Side-chain changes in a nanobody against a Prevotellaceae DUF2750 domain-containing protein

Target, the DUF2750 domain-containing protein: MKVSKQEIEAVTALSPEERYGYFIKRICDWEQVWGLFEDDCIVLNEAKNGKLYVLLFPFEDFASHYATNTKGMQTTSYRSFDIHKFVETIMKKLQANNVSNALVFPVPHGYGLNVTMEEIVEDIKNELKNYE

Starting nanobody, numbered sequentially along the chain: QVQLQESGGGLVQAGGSLRLSCAASGRITSRYRMGWFRQAPGKEREFVAAISLLDGSSYDADSVKGRFAISRDNAKNTVYLQMNSLKPEDTAVYYCAARSLMLDLDLGILDYYWGQGTQVTVSS

Modelled complex:
């Protein structure tokens, strides 16, 4: 789905917590979770303490907006996972490689919300109840 | 497919300085973090310092904070460890390491590459 320039600007003005709520709702509605990729590999970042995290986005347009306007991210491709595969398979693969946290929905010059994989899975499961 | 070559080790008196270098070759990109570990006889390998090749951010272990400084030269794919105010307890084999900040989800293993190590001996 295309995201308008006005929606990008509006979402950028939200807090990290508000963007997280938007993220959960949209990935459950569209059943897709987006990440940053290079050469068939998902891109990770590292915190100062050496902890690894993955970056996650609700739509391709938000991933590309972040990547094209953030130093060091400009050559990254964007791919999605089916949300059920993400919960059942992809998150376990990330956890097995000591990637236990995600930075959810960062924007240029704005922080994403740092959330554990367990918290994301629980929030996805709770939101999916609205679609039963 | 990343190779690491350390240099700059040797014997130095306590209070002295050394500068280690680690040159990387092969398929290294800015999406790597490079750093230094050390291992004294009979001890486990311990972290010393690391630097991002992407943005130059760095961090170091408390045991060396204020005495060691890590830096990079991306044009040469080389990182340096400036070691000042050396103590006998800094005596160890120092290993350069590189870790990918990209994960192949099918293989499920982050790339780890190690150099052969260089000996640093600090006499009292």
């Amino acid at each position: 789905m295309k995201v308008s320039k006005q929606e990008i600007e509006a979402v950028t003005a939200l807090s990290p917590e508000e963007r997280y709520g938007y993220f959960i709702k949209r990935i459950c509605d569209w059943e897709q979770v987006w990440g940053l990729f290079e050469d068939d590999c998902i891109v990770l970042n590292e915190a100062k303490n050496g902890k690894l995290y993955v970056l996650l986005f609700p739509f391709e347009d938000f991933a590309s907006h972040y990547a094209t306007n953030t130093k060091g991210m400009q050559t990254t491709s964007y791919r999605s996972f089916d949300i059920h595969k993400f919960v059942e398979t992809i998150m376990k693969k990330l956890q097995a490689n000591n990637v236990s946290n995600a930075l959810v929905f960062p924007v240029p010059h704005g922080y994403g919300l740092n959330v554990t994989m367990e918290e994301i899975v629980e929030d996805i499961k709770n939101e999916l109840k609205n679609y039963e | 497919q990343v190779q690491l070559q350390e240099s700059g080790g040797g014997l130095v008196q306590a209070g002295g300085s050394l500068r280690l270098s680690c040159a990387a070759s092969g398929r290294i990109t800015s999406r790597y973090r490079m750093g230094w570990f050390r291992q004294a006889p009979g001890k486990e390998r311990e972290f010393v310092a690391a630097i991002s090749l992407l943005d130059g951010s760095s961090y170091d272990a408390d045991s060396v904070k204020g005495r060691f400084a890590i830096s990079r030269d991306n044009a040469k794919n080389t990182v340096y460890l400036q070691m000042n105010s050396l103590k006998p307890e800094d005596t160890a084999v120092y290993y350069c390491a590189a870790r990918s900040l990209m994960l192949d989800l099918d293989l499920g293993i982050l790339d780890y590459y190690w150099g052969q190590g260089t000996q640093v001996t600090v006499s009292s």

Every structure and binding outcome here was computed, and none was measured.

1. Bearing Y59A, the binder was predicted to bind about as strongly as the starting design, which remained the reference. Tyr59 in CDR2 had rested against target Lys48, whereas alanine made no lasting contact. That packing apparently contributed little at this stage.

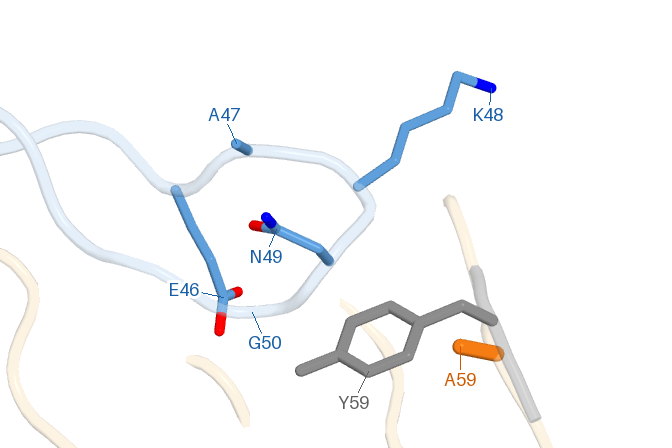
Y59A near target Glu46, Ala47 and Lys48, with the old side chain gray, the new one orange and target residues blue. The close-ups each come from a single predicted structure, whose polar contacts are dashed; the text counts only contacts that most of the models share.

2. Modeling suggested that, upon S52L+M102R, the binder gained affinity. In CDR3, Met102 had only packed against target Glu38; Arg102 formed salt bridges with target Glu38 and Asp39 and lay against Cys41. In CDR2, Leu52 grazed target Glu46, where serine had made no steady contact. Binder Leu103 lost its packing with target Asn97. Charge pairing seemed the likelier source of the gain, although neither change was tested alone. This mutant became the reference.

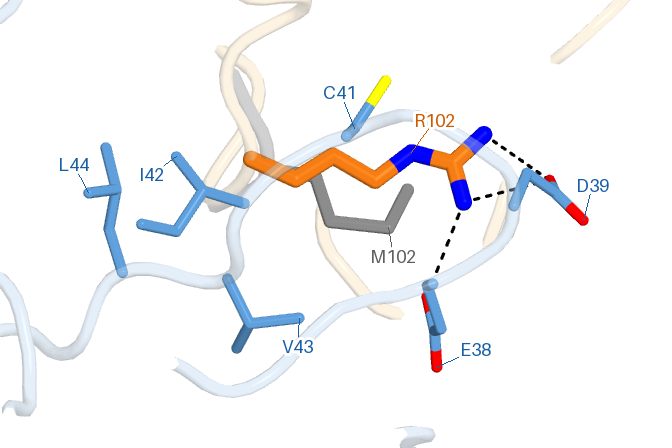
M102R beside target Glu38, Asp39 and Cys41.

3. With R31W, the binder's predicted hold on the target loosened. Arg31 in CDR1 had packed against target Glu38 and Val43, formed a salt bridge with Glu38 and hydrogen-bonded to the Gly72 backbone. Tryptophan engaged only Glu38, through packing and a hydrogen bond, which probably did not make up for the lost charge pair and wider reach. The change was dropped.

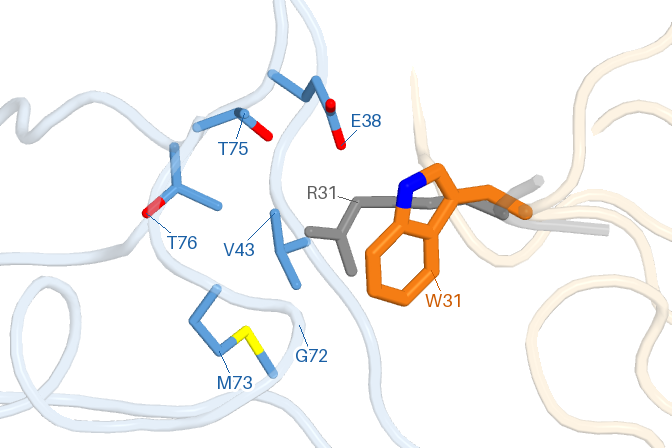
R31W among target Glu38, Val43, Gly72 and Met73.

4. The L103Q mutant was predicted to lose affinity and was set aside. This CDR3 residue kept its backbone hydrogen bond with target Ile42, but exchanged packing against target Leu94 for contact with Asn97 and a hydrogen bond to the Lys93 backbone. Binder Asp55 also reached target Lys71. The new polar contacts appeared to be a poor trade for leucine's hydrophobic one.

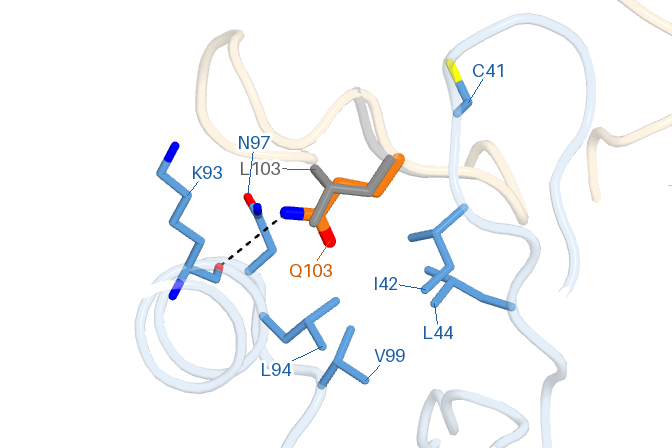
L103Q near target Ile42, Lys93, Leu94 and Asn97.

5. After L54I+R99K+L101P+L105K, the complex was expected to form less readily. Lys99 lost arginine's salt bridge with target Glu46 and its contacts with Gly50 and Leu52. Lys105 kept a backbone hydrogen bond to target Lys93 but gave up leucine's packing against Phe37, Ile42, Phe81 and Ile90, a hydrophobic patch ill suited to a charge. Pro101 preserved the backbone bond with target Leu44, and Ile54 touched target Lys71 instead of Gly72. The whole binder also shifted, so no single change could be blamed. None was kept.

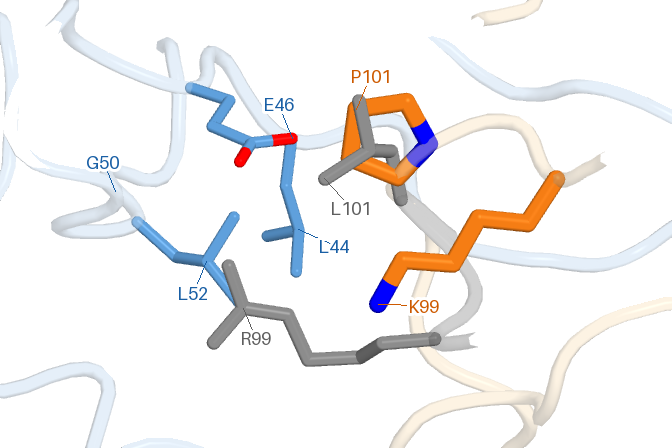
L101P and R99K near target Leu44, Glu46, Gly50 and Leu52.

6. Bearing R31K, the binder was predicted to bind far less strongly than the reference. Lysine kept the positive charge but only brushed target Glu38, and binder Leu105 and Leu110 lost their backbone hydrogen bonds to target Lys93 and Asn97. Charge alone seemed insufficient: arginine's longer, branched side chain may have been what linked target Glu38 and Gly72. Arg31 stayed.

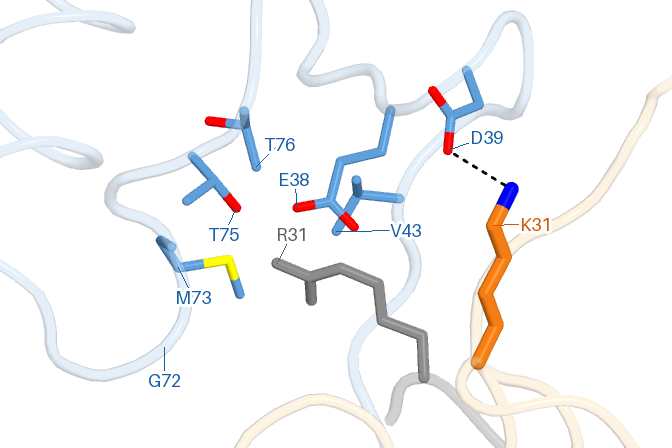
R31K among target Glu38, Asp39, Val43 and Gly72.

7. Modeling suggested that, upon Y59H+R102Y+L105N+L110Y, the binder lost much of its affinity. It could not be placed reliably on the target, so the new contacts were unknown. Removing both the charge that paired Arg102 with target Glu38 and Asp39 and the hydrophobic side chain of binder Leu105 was a plausible cause. However, Tyr59 and Leu110 had also made hydrogen bonds, to target Glu46 and Asn97 respectively. The mutant was discarded.

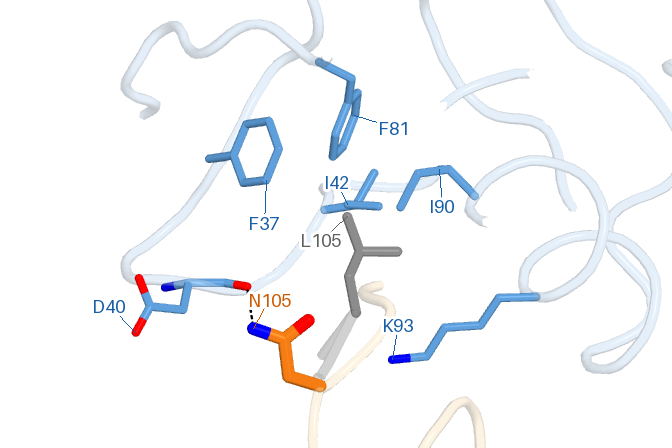
L105N with target Phe37, Ile42, Phe81 and Ile90.

8. With R31I, the modelled hold on the target loosened greatly. Isoleucine made no stable contact, probably being too short and nonpolar to replace arginine's links to target Glu38 and Gly72. The binder shifted: its Leu101 and Leu103 gained packing along the target strand from Ile42 to Asn45, while its Leu54 left target Gly72. The reference stood.

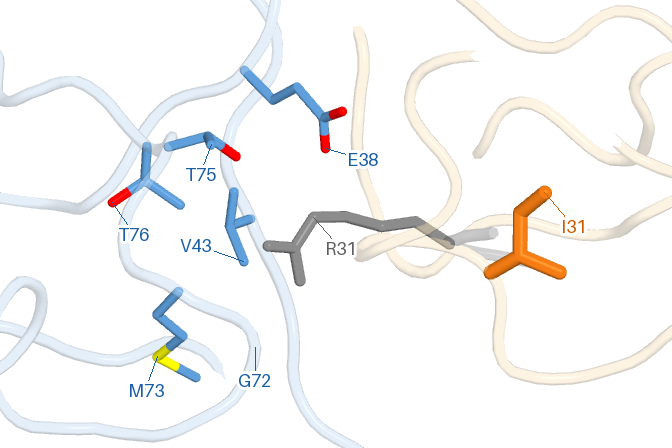
R31I among target Glu38, Val43, Gly72 and Met73.

9. The L105P+I109A mutant was predicted to keep roughly the affinity of the reference and was not adopted. Pro105 lost target Phe37 and Ile90 but still lay against Ile42 and Phe81 and kept the backbone bond to Lys93, which binder Asp106 now also bonded. Binder residue 109 only skimmed target Asn97 in either form. Partial nonpolar coverage of the patch appeared sufficient.

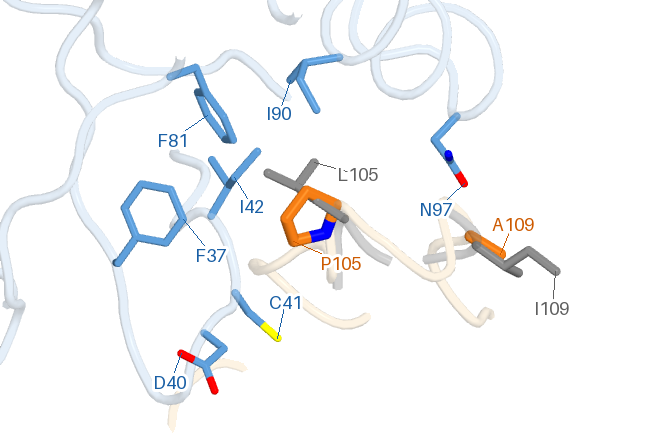
L105P and I109A with target Ile42, Phe81, Ile90 and Asn97.

10. After R31W+S57I+Y59F+L110F, the complex was expected to form more readily. Trp31 now lay against target Val43, Leu44 and Met73. The acidic pair found new CDR1 partners, as binder Thr29 hydrogen-bonded to target Glu38 and binder Arg27 paired with target Asp39. Ile57 reached target Lys48, which serine had not, and Phe59 replaced tyrosine's hydrogen bond to target Glu46 with packing across Glu46, Ala47 and Lys48. Residue 110 moved from target Asn97 to Leu44, and binder Arg99, Leu103 and Leu105 each shed some packing. Since R31W alone had been unfavorable, tryptophan either depended on the accompanying changes or was outweighed by them. All four entered the new reference.

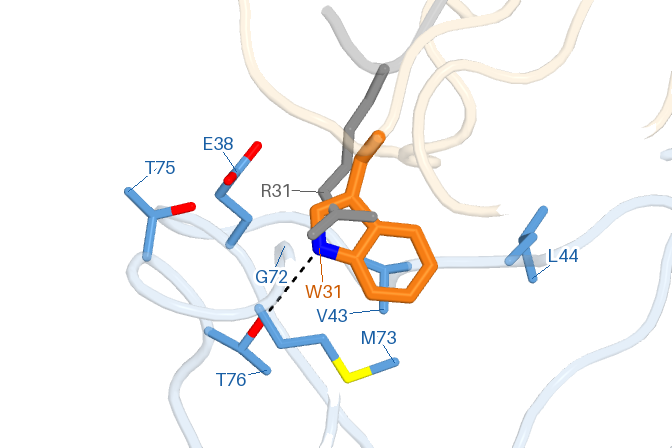
R31W with target Glu38, Val43, Leu44 and Met73.

11. Bearing Y32F, the binder was predicted to bind with essentially unchanged strength. Neither ring at this CDR1 position made steady contact with the target, so the hydroxyl probably mattered little to the interface. Tyr32 was retained.

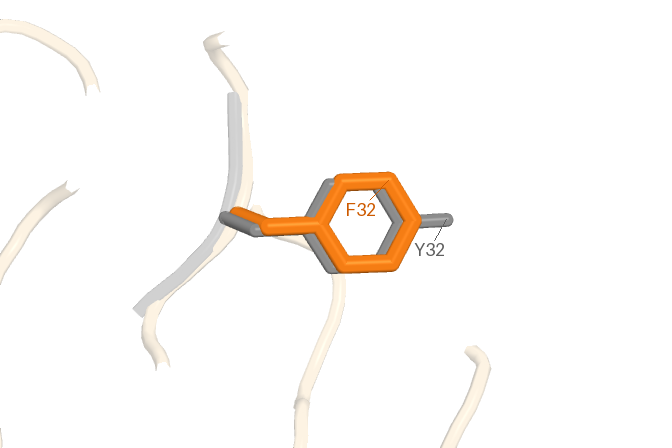
Y32F, with no target residue near enough to be drawn.

12. Modeling suggested that, upon R99Q, the binder retained about the same affinity. Glutamine lost the salt bridge with target Glu46 and made nothing in its place. That bridge seemed dispensable, perhaps because binder Arg33 also paired with Glu46. The reference kept Arg99.

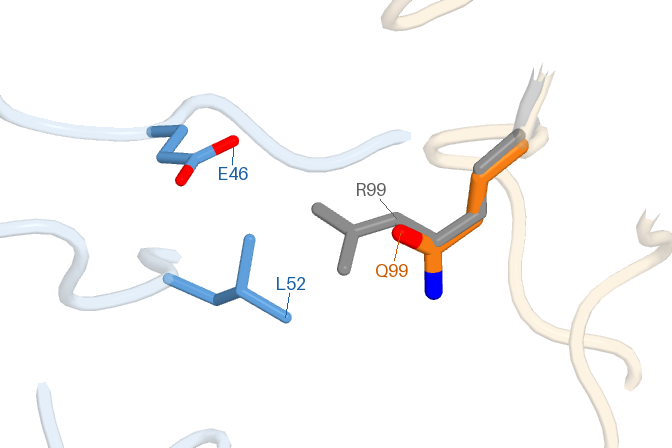
R99Q near target Glu46 and Leu52.

13. With T29E, the predicted hold loosened sharply. Thr29 had packed against target Glu38 and hydrogen-bonded to it, whereas glutamate put a second negative charge beside it. The salt bridges from binder Arg102 to target Glu38 and from binder Arg99 to target Glu46 also disappeared. Repulsion likely unsettled the wider interface, and the change was rejected.

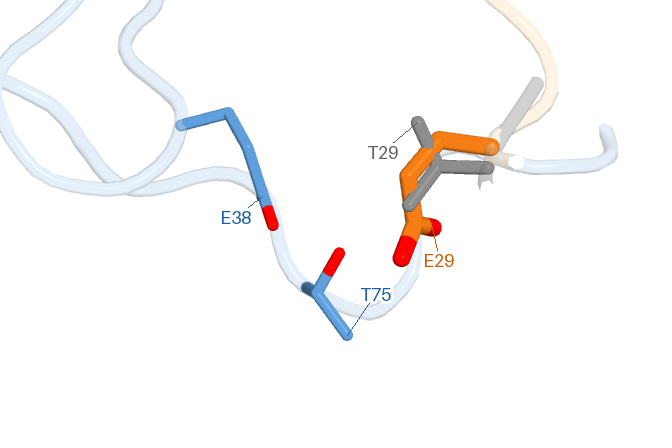
T29E beside target Glu38 and Thr75.

14. The R102K mutant was predicted to roughly match the reference in affinity. Lysine preserved both salt bridges with target Glu38 and Asp39 and the packing against Cys41, and it also touched Val43. Unlike binder position 31 earlier, this site seemed to accept either positive side chain. Arg102 stayed.

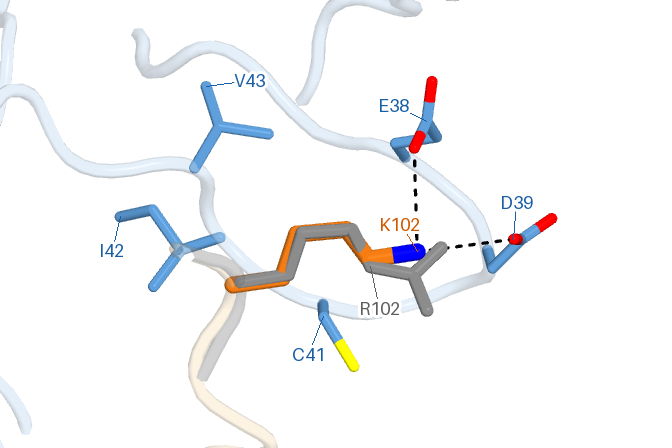
R102K beside target Glu38, Asp39, Cys41 and Val43.

15. After F59Y, the complex was expected to form less readily. Phe59 had spanned target Glu46, Ala47 and Lys48; tyrosine touched only Lys48, and binder Ser58 lost its backbone hydrogen bond to that residue. The hydroxyl may have kept the ring from settling on this segment, consistent with tyrosine having offered no advantage over alanine in the starting design. Phe59 was kept.

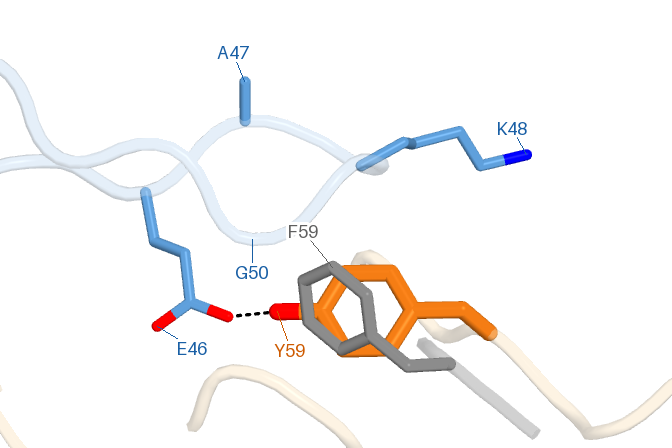
F59Y against target Glu46, Ala47 and Lys48.

16. Bearing I109R, the binder was predicted to bind more strongly. Ile109 in CDR3 had made no steady contact, and arginine only grazed target Asn97, so the contacts did not explain the gain. This mutant became the reference.

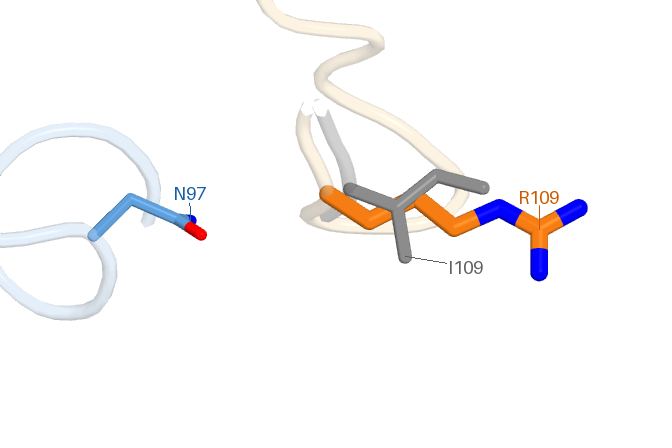
I109R near target Asn97.

17. Modeling suggested that, upon T29N+F59R, the binder lost a great deal of affinity. Asn29 kept a hydrogen bond to target Glu38 but lacked threonine's packing. Arg59 merely skimmed target residues Glu46 and Lys48 to Gly50, where phenylalanine had packed against Glu46 and Lys48. Binder Ser30 also lost its contacts with target Gly72, and binder Trp31 its hydrogen bond to target Thr76. Poorer packing at either changed site could have been responsible, and neither change was kept.

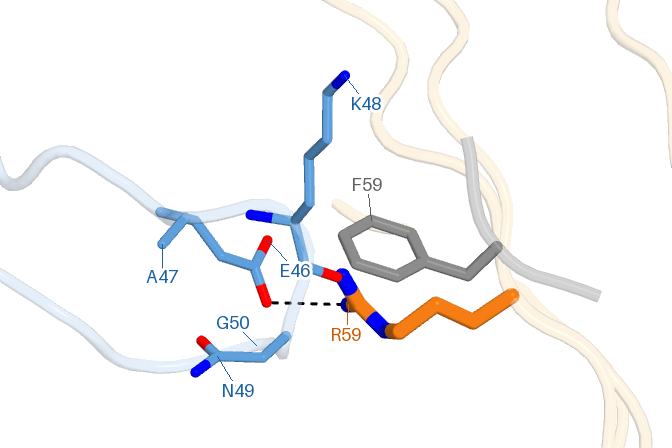
F59R near target Glu46, Lys48, Asn49 and Gly50.

The best design was mutant 16, carrying R31W+S52L+S57I+Y59F+M102R+I109R+L110F. It was predicted to bind far more strongly than the start, with a confidently modelled interface.

Final sequence: QVQLQESGGGLVQAGGSLRLSCAASGRITSWYRMGWFRQAPGKEREFVAAILLLDGISFDADSVKGRFAISRDNAKNTVYLQMNSLKPEDTAVYYCAARSLRLDLDLGRFDYYWGQGTQVTVSS

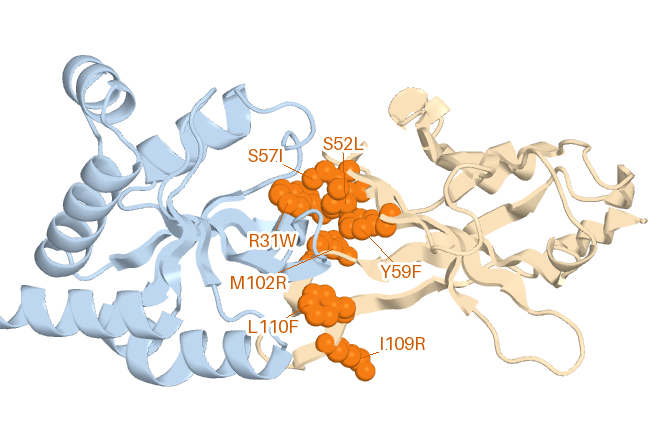
The final complex, with the target pale blue, the binder pale orange and side chains that differ from the start as orange spheres.

Overall, the predictions favored a CDR3 whose backbone paired, at positions 101 and 103, with target Leu44 and Ile42. Around this pairing they favored nonpolar binder residues: Leu103, leucine or proline at 105 against target Ile42 and Phe81, and, as part of a combined change, Phe110 against target Leu44. The acidic target pair Glu38 and Asp39 suited arginine or lysine at binder position 102, supported by Arg27 and Thr29. In CDR2, phenylalanine was preferred at 59, covering target Glu46 and Lys48 with binder Ile57 alongside. Binder position 31 depended on context: arginine outperformed every single replacement, while tryptophan against target Val43 and Met73 was carried forward only with other changes. Arg109 was favored for no evident structural reason, whereas the Arg99 salt bridge was dispensable.

The predictions argued against a negative charge at binder position 29, lysine or isoleucine at 31, glutamine at 103 and a return to tyrosine at 59. Polar residues at 105 and arginine at 59 also looked unfavorable, though they were seen only in combined changes.